# Substitutions in a minibinder against 3-hydroxybutyryl-CoA dehydratase

The surface covered by the binder consisted of a strand near the target's N-terminus, the loops around it and parts of two helices. The target was a 3-hydroxybutyryl-CoA dehydratase from the Terrabacteria group, possibly a single domain, and the binder had 64 residues. All structures and binding outcomes here were predicted by computer, and none was measured.

Target sequence: MERAYLYLSEFNLGDTYTTLSKTVTETDVALFAGISGDMNPIHTDQVYAESLPFGMRIAHGLLGASIATGLWGRMGLVDGSTIAALNTAWKFIGAIKIGDTIHCEVTVAGISRSSSKPDRGIITLEYKILNQNGDLCQTGEMSSMMWWEEPANNA

Starting binder: MPNTISAESINSPVRFKHKGEIREAIAKGVGKDKEGRLKAAVLLLKDGRLVTYRADVLEVEPIQ

Predicted complex (target, then binder):
């Protein structure tokens, strides 16, 4: 079987990926508010939000981060090679408004092989979330543990 | 490189070669190395499937 996903050894520093797009809907924001418990009125109260600088409800910053990692995953490049997420950090630069269409530019910023368990290693990905106008909404970094290469006895 | 898939190809028709056949799809995602060479593409096929191909199976050109 010919796999579409990549093992860590098949990524290179400086590789860049432009992901699929997703329109952020009122339903997405309401569901995230419900699952997270973050009912801040900037996300949930349209009349209140109309008085604020963006003039409407905006997505949670963490919803933007969650969608970004999902858009990366939908590239199909890590489905068989991911072990676990390790850490993530995000900067919230501009709002994502309900109705915005976002996508990510993802860059391979770090690759390391474990010396103690050489069948795996760590990838560090840098994210930029861009809206339909090319505006930068968020930047982020995520490190994940991945299998280094296809196992010889399972190939 | 002329006629490669790039970020500018996103949502545009492309042709690609797969299993000896040239086919048409809409590019929906792209990966490239630091020299700009294609590493992978996410293609929306005519039958509606969204499929990821690694670069070793892709020789693609924008249709327009």
């Amino acid at each position: 079987m010919e796999r579409a996903y990549l093992y860590l050894s098949e990524f290179n520093l400086g590789d860049t990926y432009t992901t699929l797009s997703k329109t952020v809907t009122e339903t997405d924001v309401a569901l995230f508010a419900g699952i997270s418990g973050d009912m801040n009125p900037i996300h949930t109260d349209q009349v209140y939000a109309e008085s604020l600088p963006f003039g409407m409800r905006i997505a949670h910053g963490l919803l933007g981060a969650s969608i970004a990692t999902g858009l990366w995953g939908r590239m199909g490049l890590v489905d068989g090679s991911t072990i676990a997420a390790l850490n993530t950090a995000w900067k919230f630069i501009g709002a994502i408004k309900i109705g915005d269409t976002i996508h990510c530019e993802v860059t391979v910023a770090g690759i390391s092989r474990s010396s103690s368990k050489p069948d795996r290693g760590i990838i560090t990905l840098e994210y930029k979330i861009l809206n339909q106008n090319g505006d930068l909404c968020q930047t982020g970094e995520m490190s994940s543990m991945m299998w280094w290469e296809e196992p010889a006895n399972n190939a | 490189m002329p006629n490669t898939i790039s970020a500018e190809s996103i949502n545009s028709p492309v042709r690609f070669k797969h299993k000896g056949e040239i086919r048409e799809a809409i590019a929906k995602g792209v990966g490239k190395d630091k020299e700009g060479r294609l590493k992978a593409a996410v293609l929306l096929l005519k039958d509606g499937r969204l499929v990821t191909y690694r670069a070793d199976v892709l020789e693609v050109e924008p249709i327009q």

The binder's second strand paired with the target's, V30 and K32 making backbone hydrogen bonds to target T18 and T16. Its third and fourth strands added side-chain contacts. Each trial modified the best design so far and was compared with it. Substitutions always refer to the binder.

## 1. Positions 30 and 54

Here V to A at position 30 and R to Q at position 54 kept predicted binding steady. A30 retained the backbone bond to target T18. Q54 gave up a salt bridge with target E10, but no longer held a positive charge near target R3, and it hydrogen-bonded to the target's A4 backbone. These effects may have balanced, and the starting design stayed.

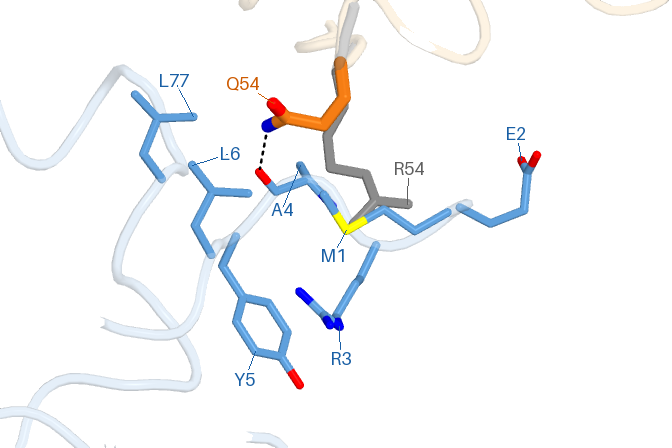
R to Q at position 54 near target R3, A4 and L6, with the old side chain gray, the new one orange and target residues blue. Throughout, dashed lines are the polar contacts of just the one model drawn; only those that persist from model to model count as bonds in the text.

## 2. Positions 32 and 39

Under K to L at position 32 and K to A at position 39, predicted affinity went down. L32 preserved the strand pairing. On the third strand, K39 had formed a salt bridge with target D15 and hydrogen bonds to target N12 and the E10 backbone. Alanine could make none of these, which probably explained the decline.

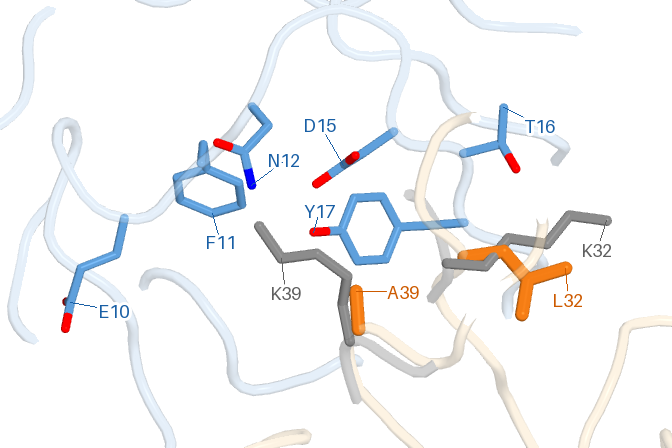
K to A at position 39 and K to L at 32, with target E10, N12, D15 and T16.

## 3. Positions 39 and 54

Once K to R at position 39 and R to Q at position 54 were introduced, the binder was predicted to bind far more loosely, with no reliable placement. Q54 had been tolerated in trial 1, so suspicion fell on R39. Its broad guanidinium group, though still positive, may not have fitted where lysine's compact tip did.

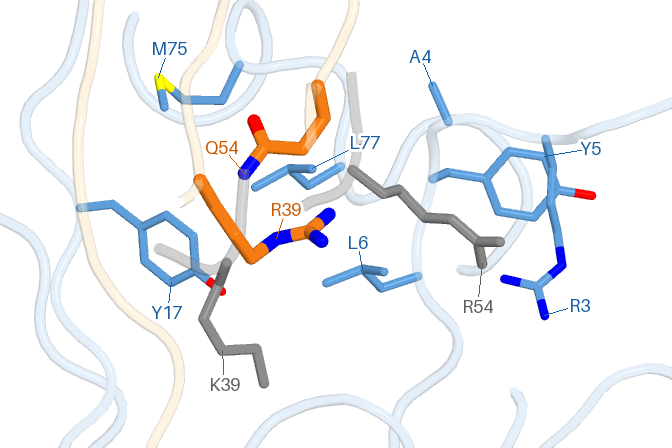
R to Q at position 54 and K to R at 39, overlaid on the earlier pose near target R3, L6 and Y17.

## 4. Positions 30, 31 and 34

The variant with V to I at position 30, G to Y at position 31 and K to E at position 34 was expected to bind much worse. Its position on the target was uncertain. G31 had lain in the paired strand, grazing target T16 and Y17, where a tyrosine ring might have lacked room, but no substitution was isolated.

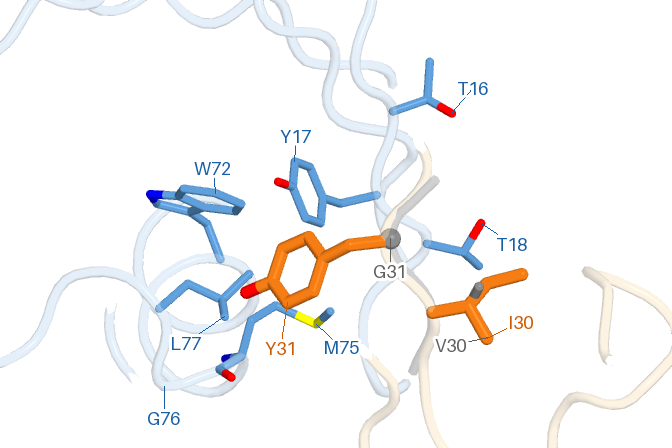
G to Y at position 31 and V to I at 30, overlaid on the earlier pose near target T16, Y17 and T18.

## 5. Positions 10 and 42

Here I to L at position 10 and V to I at position 42 left computed binding about the same. L10, in a loop, made fuller contact with target T18, while I42 lay against target L20 and M75 as valine had. Both preserved the nonpolar chemistry, and neither was kept.

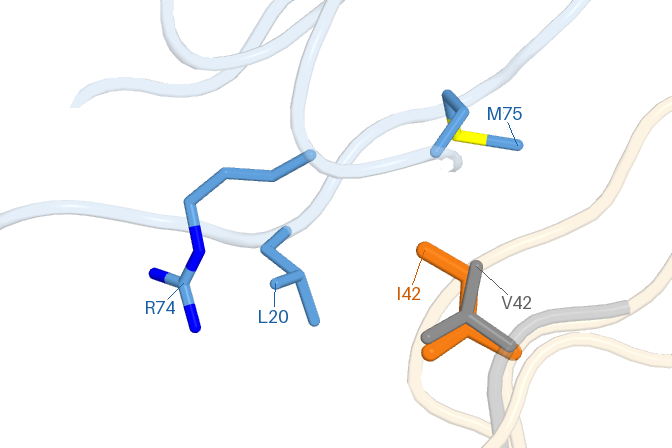
V to I at position 42, with target L20, R74 and M75.

## 6. Positions 34, 50 and 54

Under K to L at position 34, L to W at position 50 and R to E at position 54, predicted affinity fell sharply, and no dependable complex emerged. Tryptophan might have crowded target L20, which the fourth strand's L50 had touched. Glutamate might have been repelled by target E10, formerly the partner of R54.

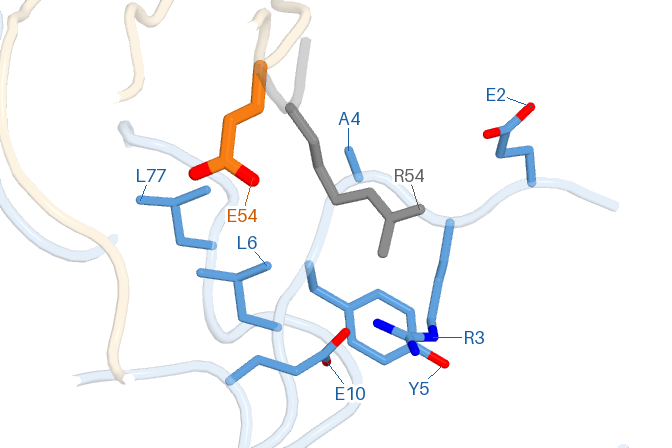
R to E at position 54, overlaid on the earlier pose near target E2, R3 and E10.

## 7. Positions 32 and 39

With K to E at position 32 and K to L at position 39 in place, the modelled binder held far more loosely and lacked a convincing pose. Leucine could not replace the polar bonds of K39, and trading two positive charges for a negative one near target D15 plausibly made matters worse.

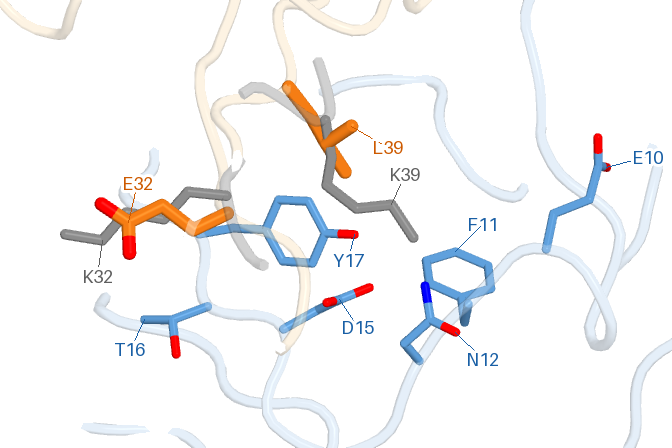
K to L at position 39 and K to E at 32, with target N12, D15 and T16.

## 8. Positions 28, 39 and 42

The variant combining K to N at position 28, K to A at position 39 and V to M at position 42 was predicted to bind worse. The binder shifted. N28 left target L20 for the target's R74 backbone, and M42 reached target Y17 and L77. These new contacts apparently did not offset the losses, which included the bonds of K39 and one from binder T52 to the target's M75 backbone.

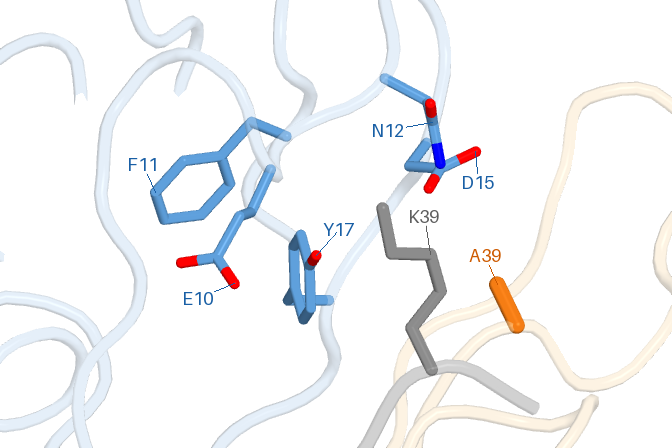
K to A at position 39, with target E10, N12 and D15.

## 9. Positions 29, 30 and 32

Here G to S at position 29, V to A at position 30 and K to N at position 32 kept modelled binding level. S29 gained contact with target T19, and both strand-pairing bonds survived. Such bonds use main-chain atoms, which probably explained the tolerance at 30 and 32. The starting design remained the best design so far.

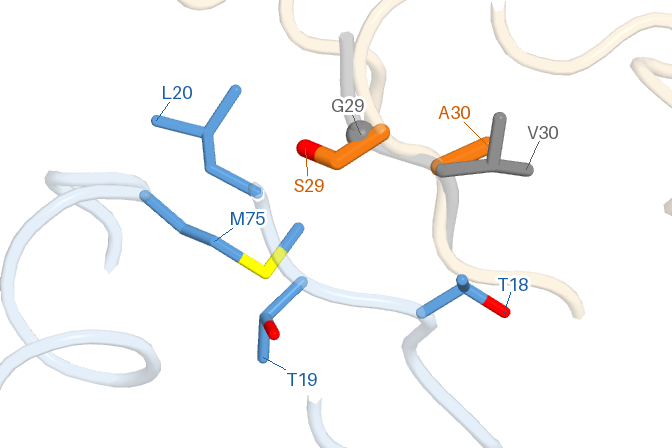
V to A at position 30 and G to S at 29, with target T18, T19 and L20.

## 10. Positions 29 and 34

Under G to A at position 29 and K to Y at position 34, predicted affinity held steady. Alanine's methyl group settled against target T19, L20 and M75, where glycine had made little contact. Y34, in a loop, touched target G14 as lysine had. The extra packing brought no net gain, and the pair was dropped.

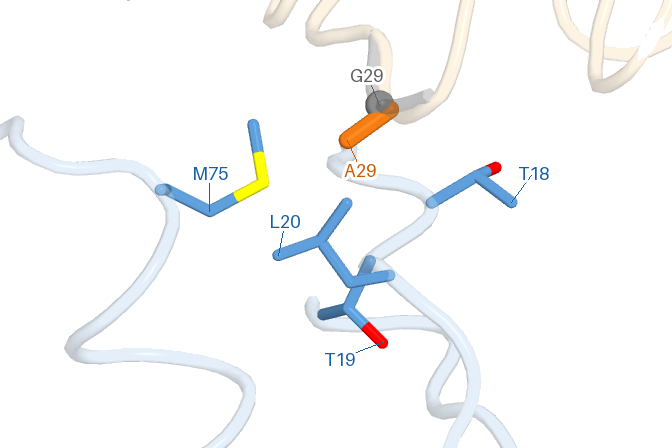
G to A at position 29, with target T19, L20 and M75.

## 11. Positions 34 and 40

Once K to H at position 34 and A to M at position 40 were made, the binder was expected to bind as before. H34 still touched target G14. M40 extended alanine's contact with target L77 to Y17 and M75, but binder K39 lost its bond to target N12, perhaps cancelling the benefit. Neither substitution was retained.

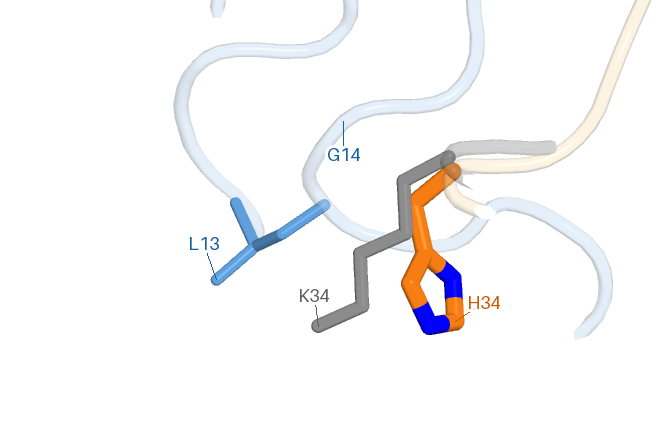
K to H at position 34, with target L13 and G14.

## 12. Positions 39 and 40

The variant with K to Y at position 39 and A to T at position 40 was computed to bind far worse, and could not be placed reliably. Tyrosine offered no charge to target D15, and threonine brought a branched, polar side chain toward target L77. Either could have contributed.

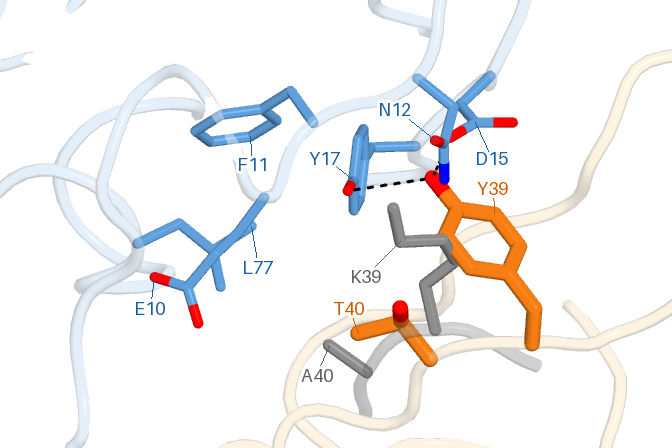
K to Y at position 39 and A to T at 40, with target D15, Y17 and L77.

## 13. Positions 34, 40 and 56

Here K to R at position 34, A to I at position 40 and D to R at position 56 greatly lowered predicted binding, leaving the pose unresolved. Position 34 had accepted other large residues, and D56 had no lasting target contact. Branched isoleucine may have fitted beside target L77 less easily than flexible methionine, but the cause remained open.

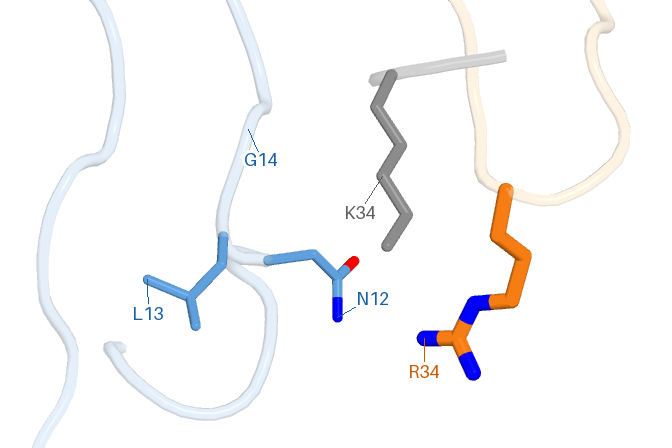
K to R at position 34, overlaid on the earlier pose near target N12, L13 and G14.

## 14. Positions 2, 32 and 57

Under P to K at position 2, K to V at position 32 and V to K at position 57, predicted affinity went up. Loop residue K57 formed a salt bridge with target E2, which valine had only brushed. V32, a residue that favors strands, kept the bond to target T16, while binder position 2 still made no persistent contact. The salt bridge was a plausible cause, though not isolated, and this became the best design so far.

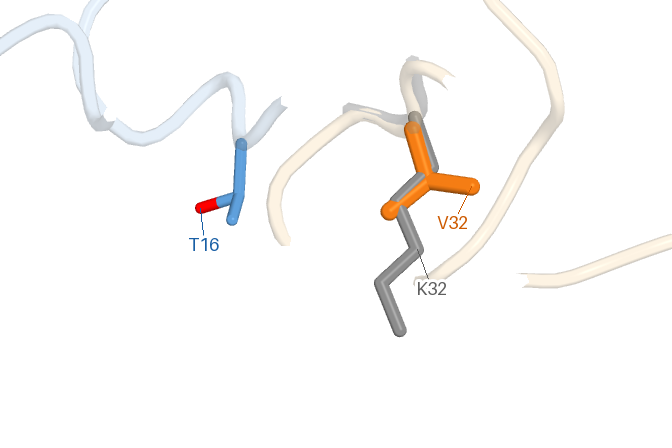
K to V at position 32, with target T16.

## 15. Positions 10, 40 and 54

After I to R at position 10, A to L at position 40 and R to K at position 54, the binder was predicted to bind much more loosely. R10 gained hydrogen bonds to target S21 and H103, and L40 reached target Y17. However, K54 lost the salt bridge with target E10 while remaining positive beside target R3, and binder K39 lost its bond to target N12. The losses apparently dominated.

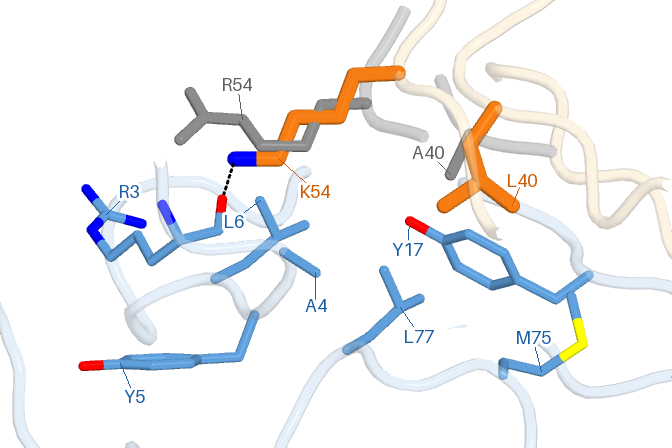
R to K at position 54 and A to L at 40, with target R3, Y17 and L77.

## 16. Positions 29 and 58

The variant with G to A at position 29 and L to I at position 58 was predicted to bind better, and became the best design so far. A29 again nestled against target T19, L20 and M75, and binder H18 gained a hydrogen bond to target E2. Position 58 had no stable target contact before or after. Since A29 had brought no gain in trial 10, the benefit may have depended on the accompanying substitutions.

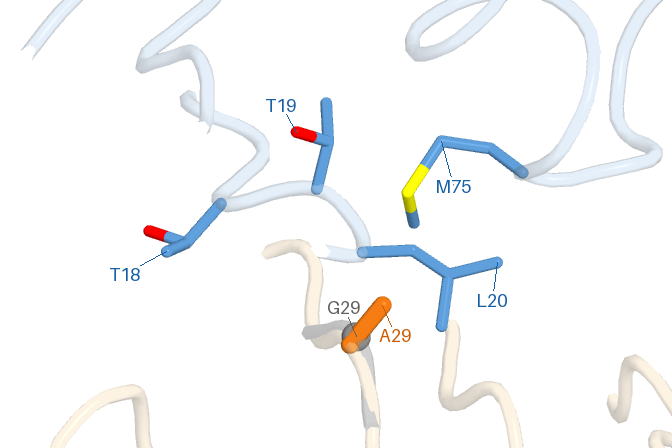
G to A at position 29, with target T18, T19, L20 and M75.

## 17. Positions 19 and 29

Here K to R at position 19 and A to P at position 29 severely lowered computed binding, and no trustworthy pose was found. Binder K19 had formed a salt bridge with target E2, which arginine could in principle preserve. Proline was the likelier cause, since it lacks a backbone NH and could have distorted the pairing strand.

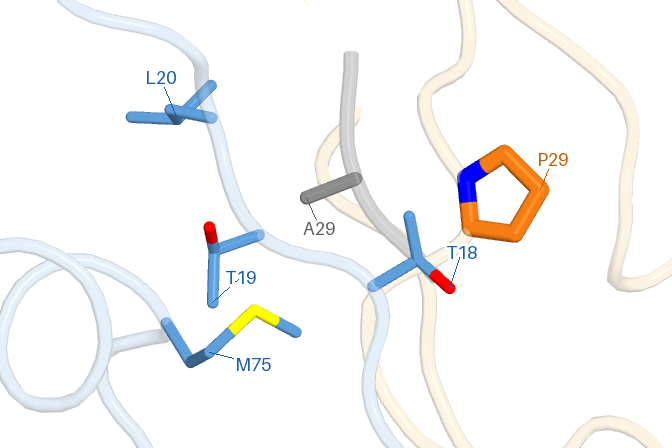
A to P at position 29, overlaid on the earlier pose near target T19, L20 and M75.

## 18. Positions 28 and 32

Under K to R at position 28 and V to I at position 32, predicted affinity held steady. R28 rested on target L20 as lysine had, and I32 maintained the backbone bond to target T16. These conservative substitutions were not kept.

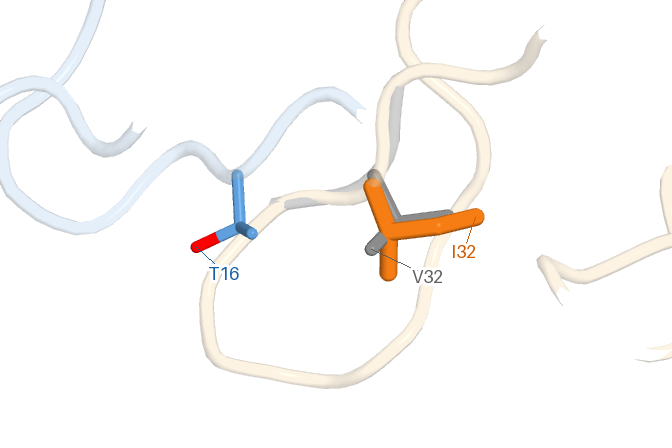
V to I at position 32, with target T16.

## What the predictions favor

The best design overall came from trial 16 and carried K2, A29, V32, K57 and I58. It was predicted to bind far better than the start, with a confidently modelled interface.

Final binder: MKNTISAESINSPVRFKHKGEIREAIAKAVGVDKEGRLKAAVLLLKDGRLVTYRADKIEVEPIQ

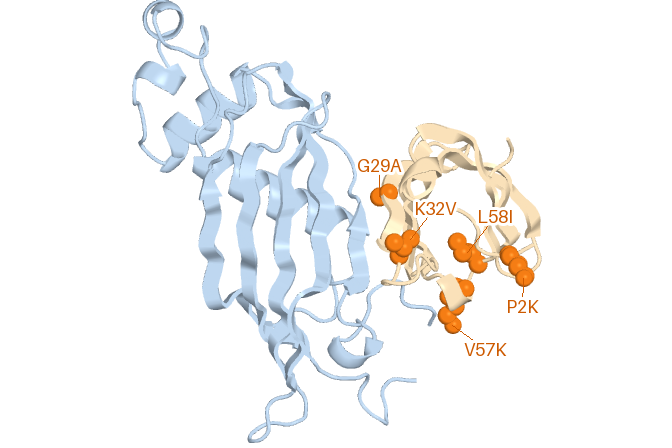
The final complex, with the target pale blue, the binder pale orange and side chains that differ from the start as orange spheres.

The predictions favored an undistorted strand pairing with target T16 and T18. Binder positions 30 and 32 tolerated some variety, while small residues suited 29. Nonpolar side chains at 40 and 42 covered target L77 and M75, and binder T52 bonded to the target's M75 backbone.

Around this core, the favored design placed lysine at 39 for target D15, N12 and the E10 backbone, arginine at 54 for target E10, and H18, K19 and K57 near target E2. In that final model K19 held the salt bridge, and K57 simply packed against the glutamate.

Replacing K39 was the clearest thing to avoid, since every variant that did so fared worse in the predictions, although always with other substitutions present. Proline at 29, tyrosine at 31, branched residues at 40, tryptophan at 50 and glutamate or lysine at 54 also appeared only in disfavored combinations.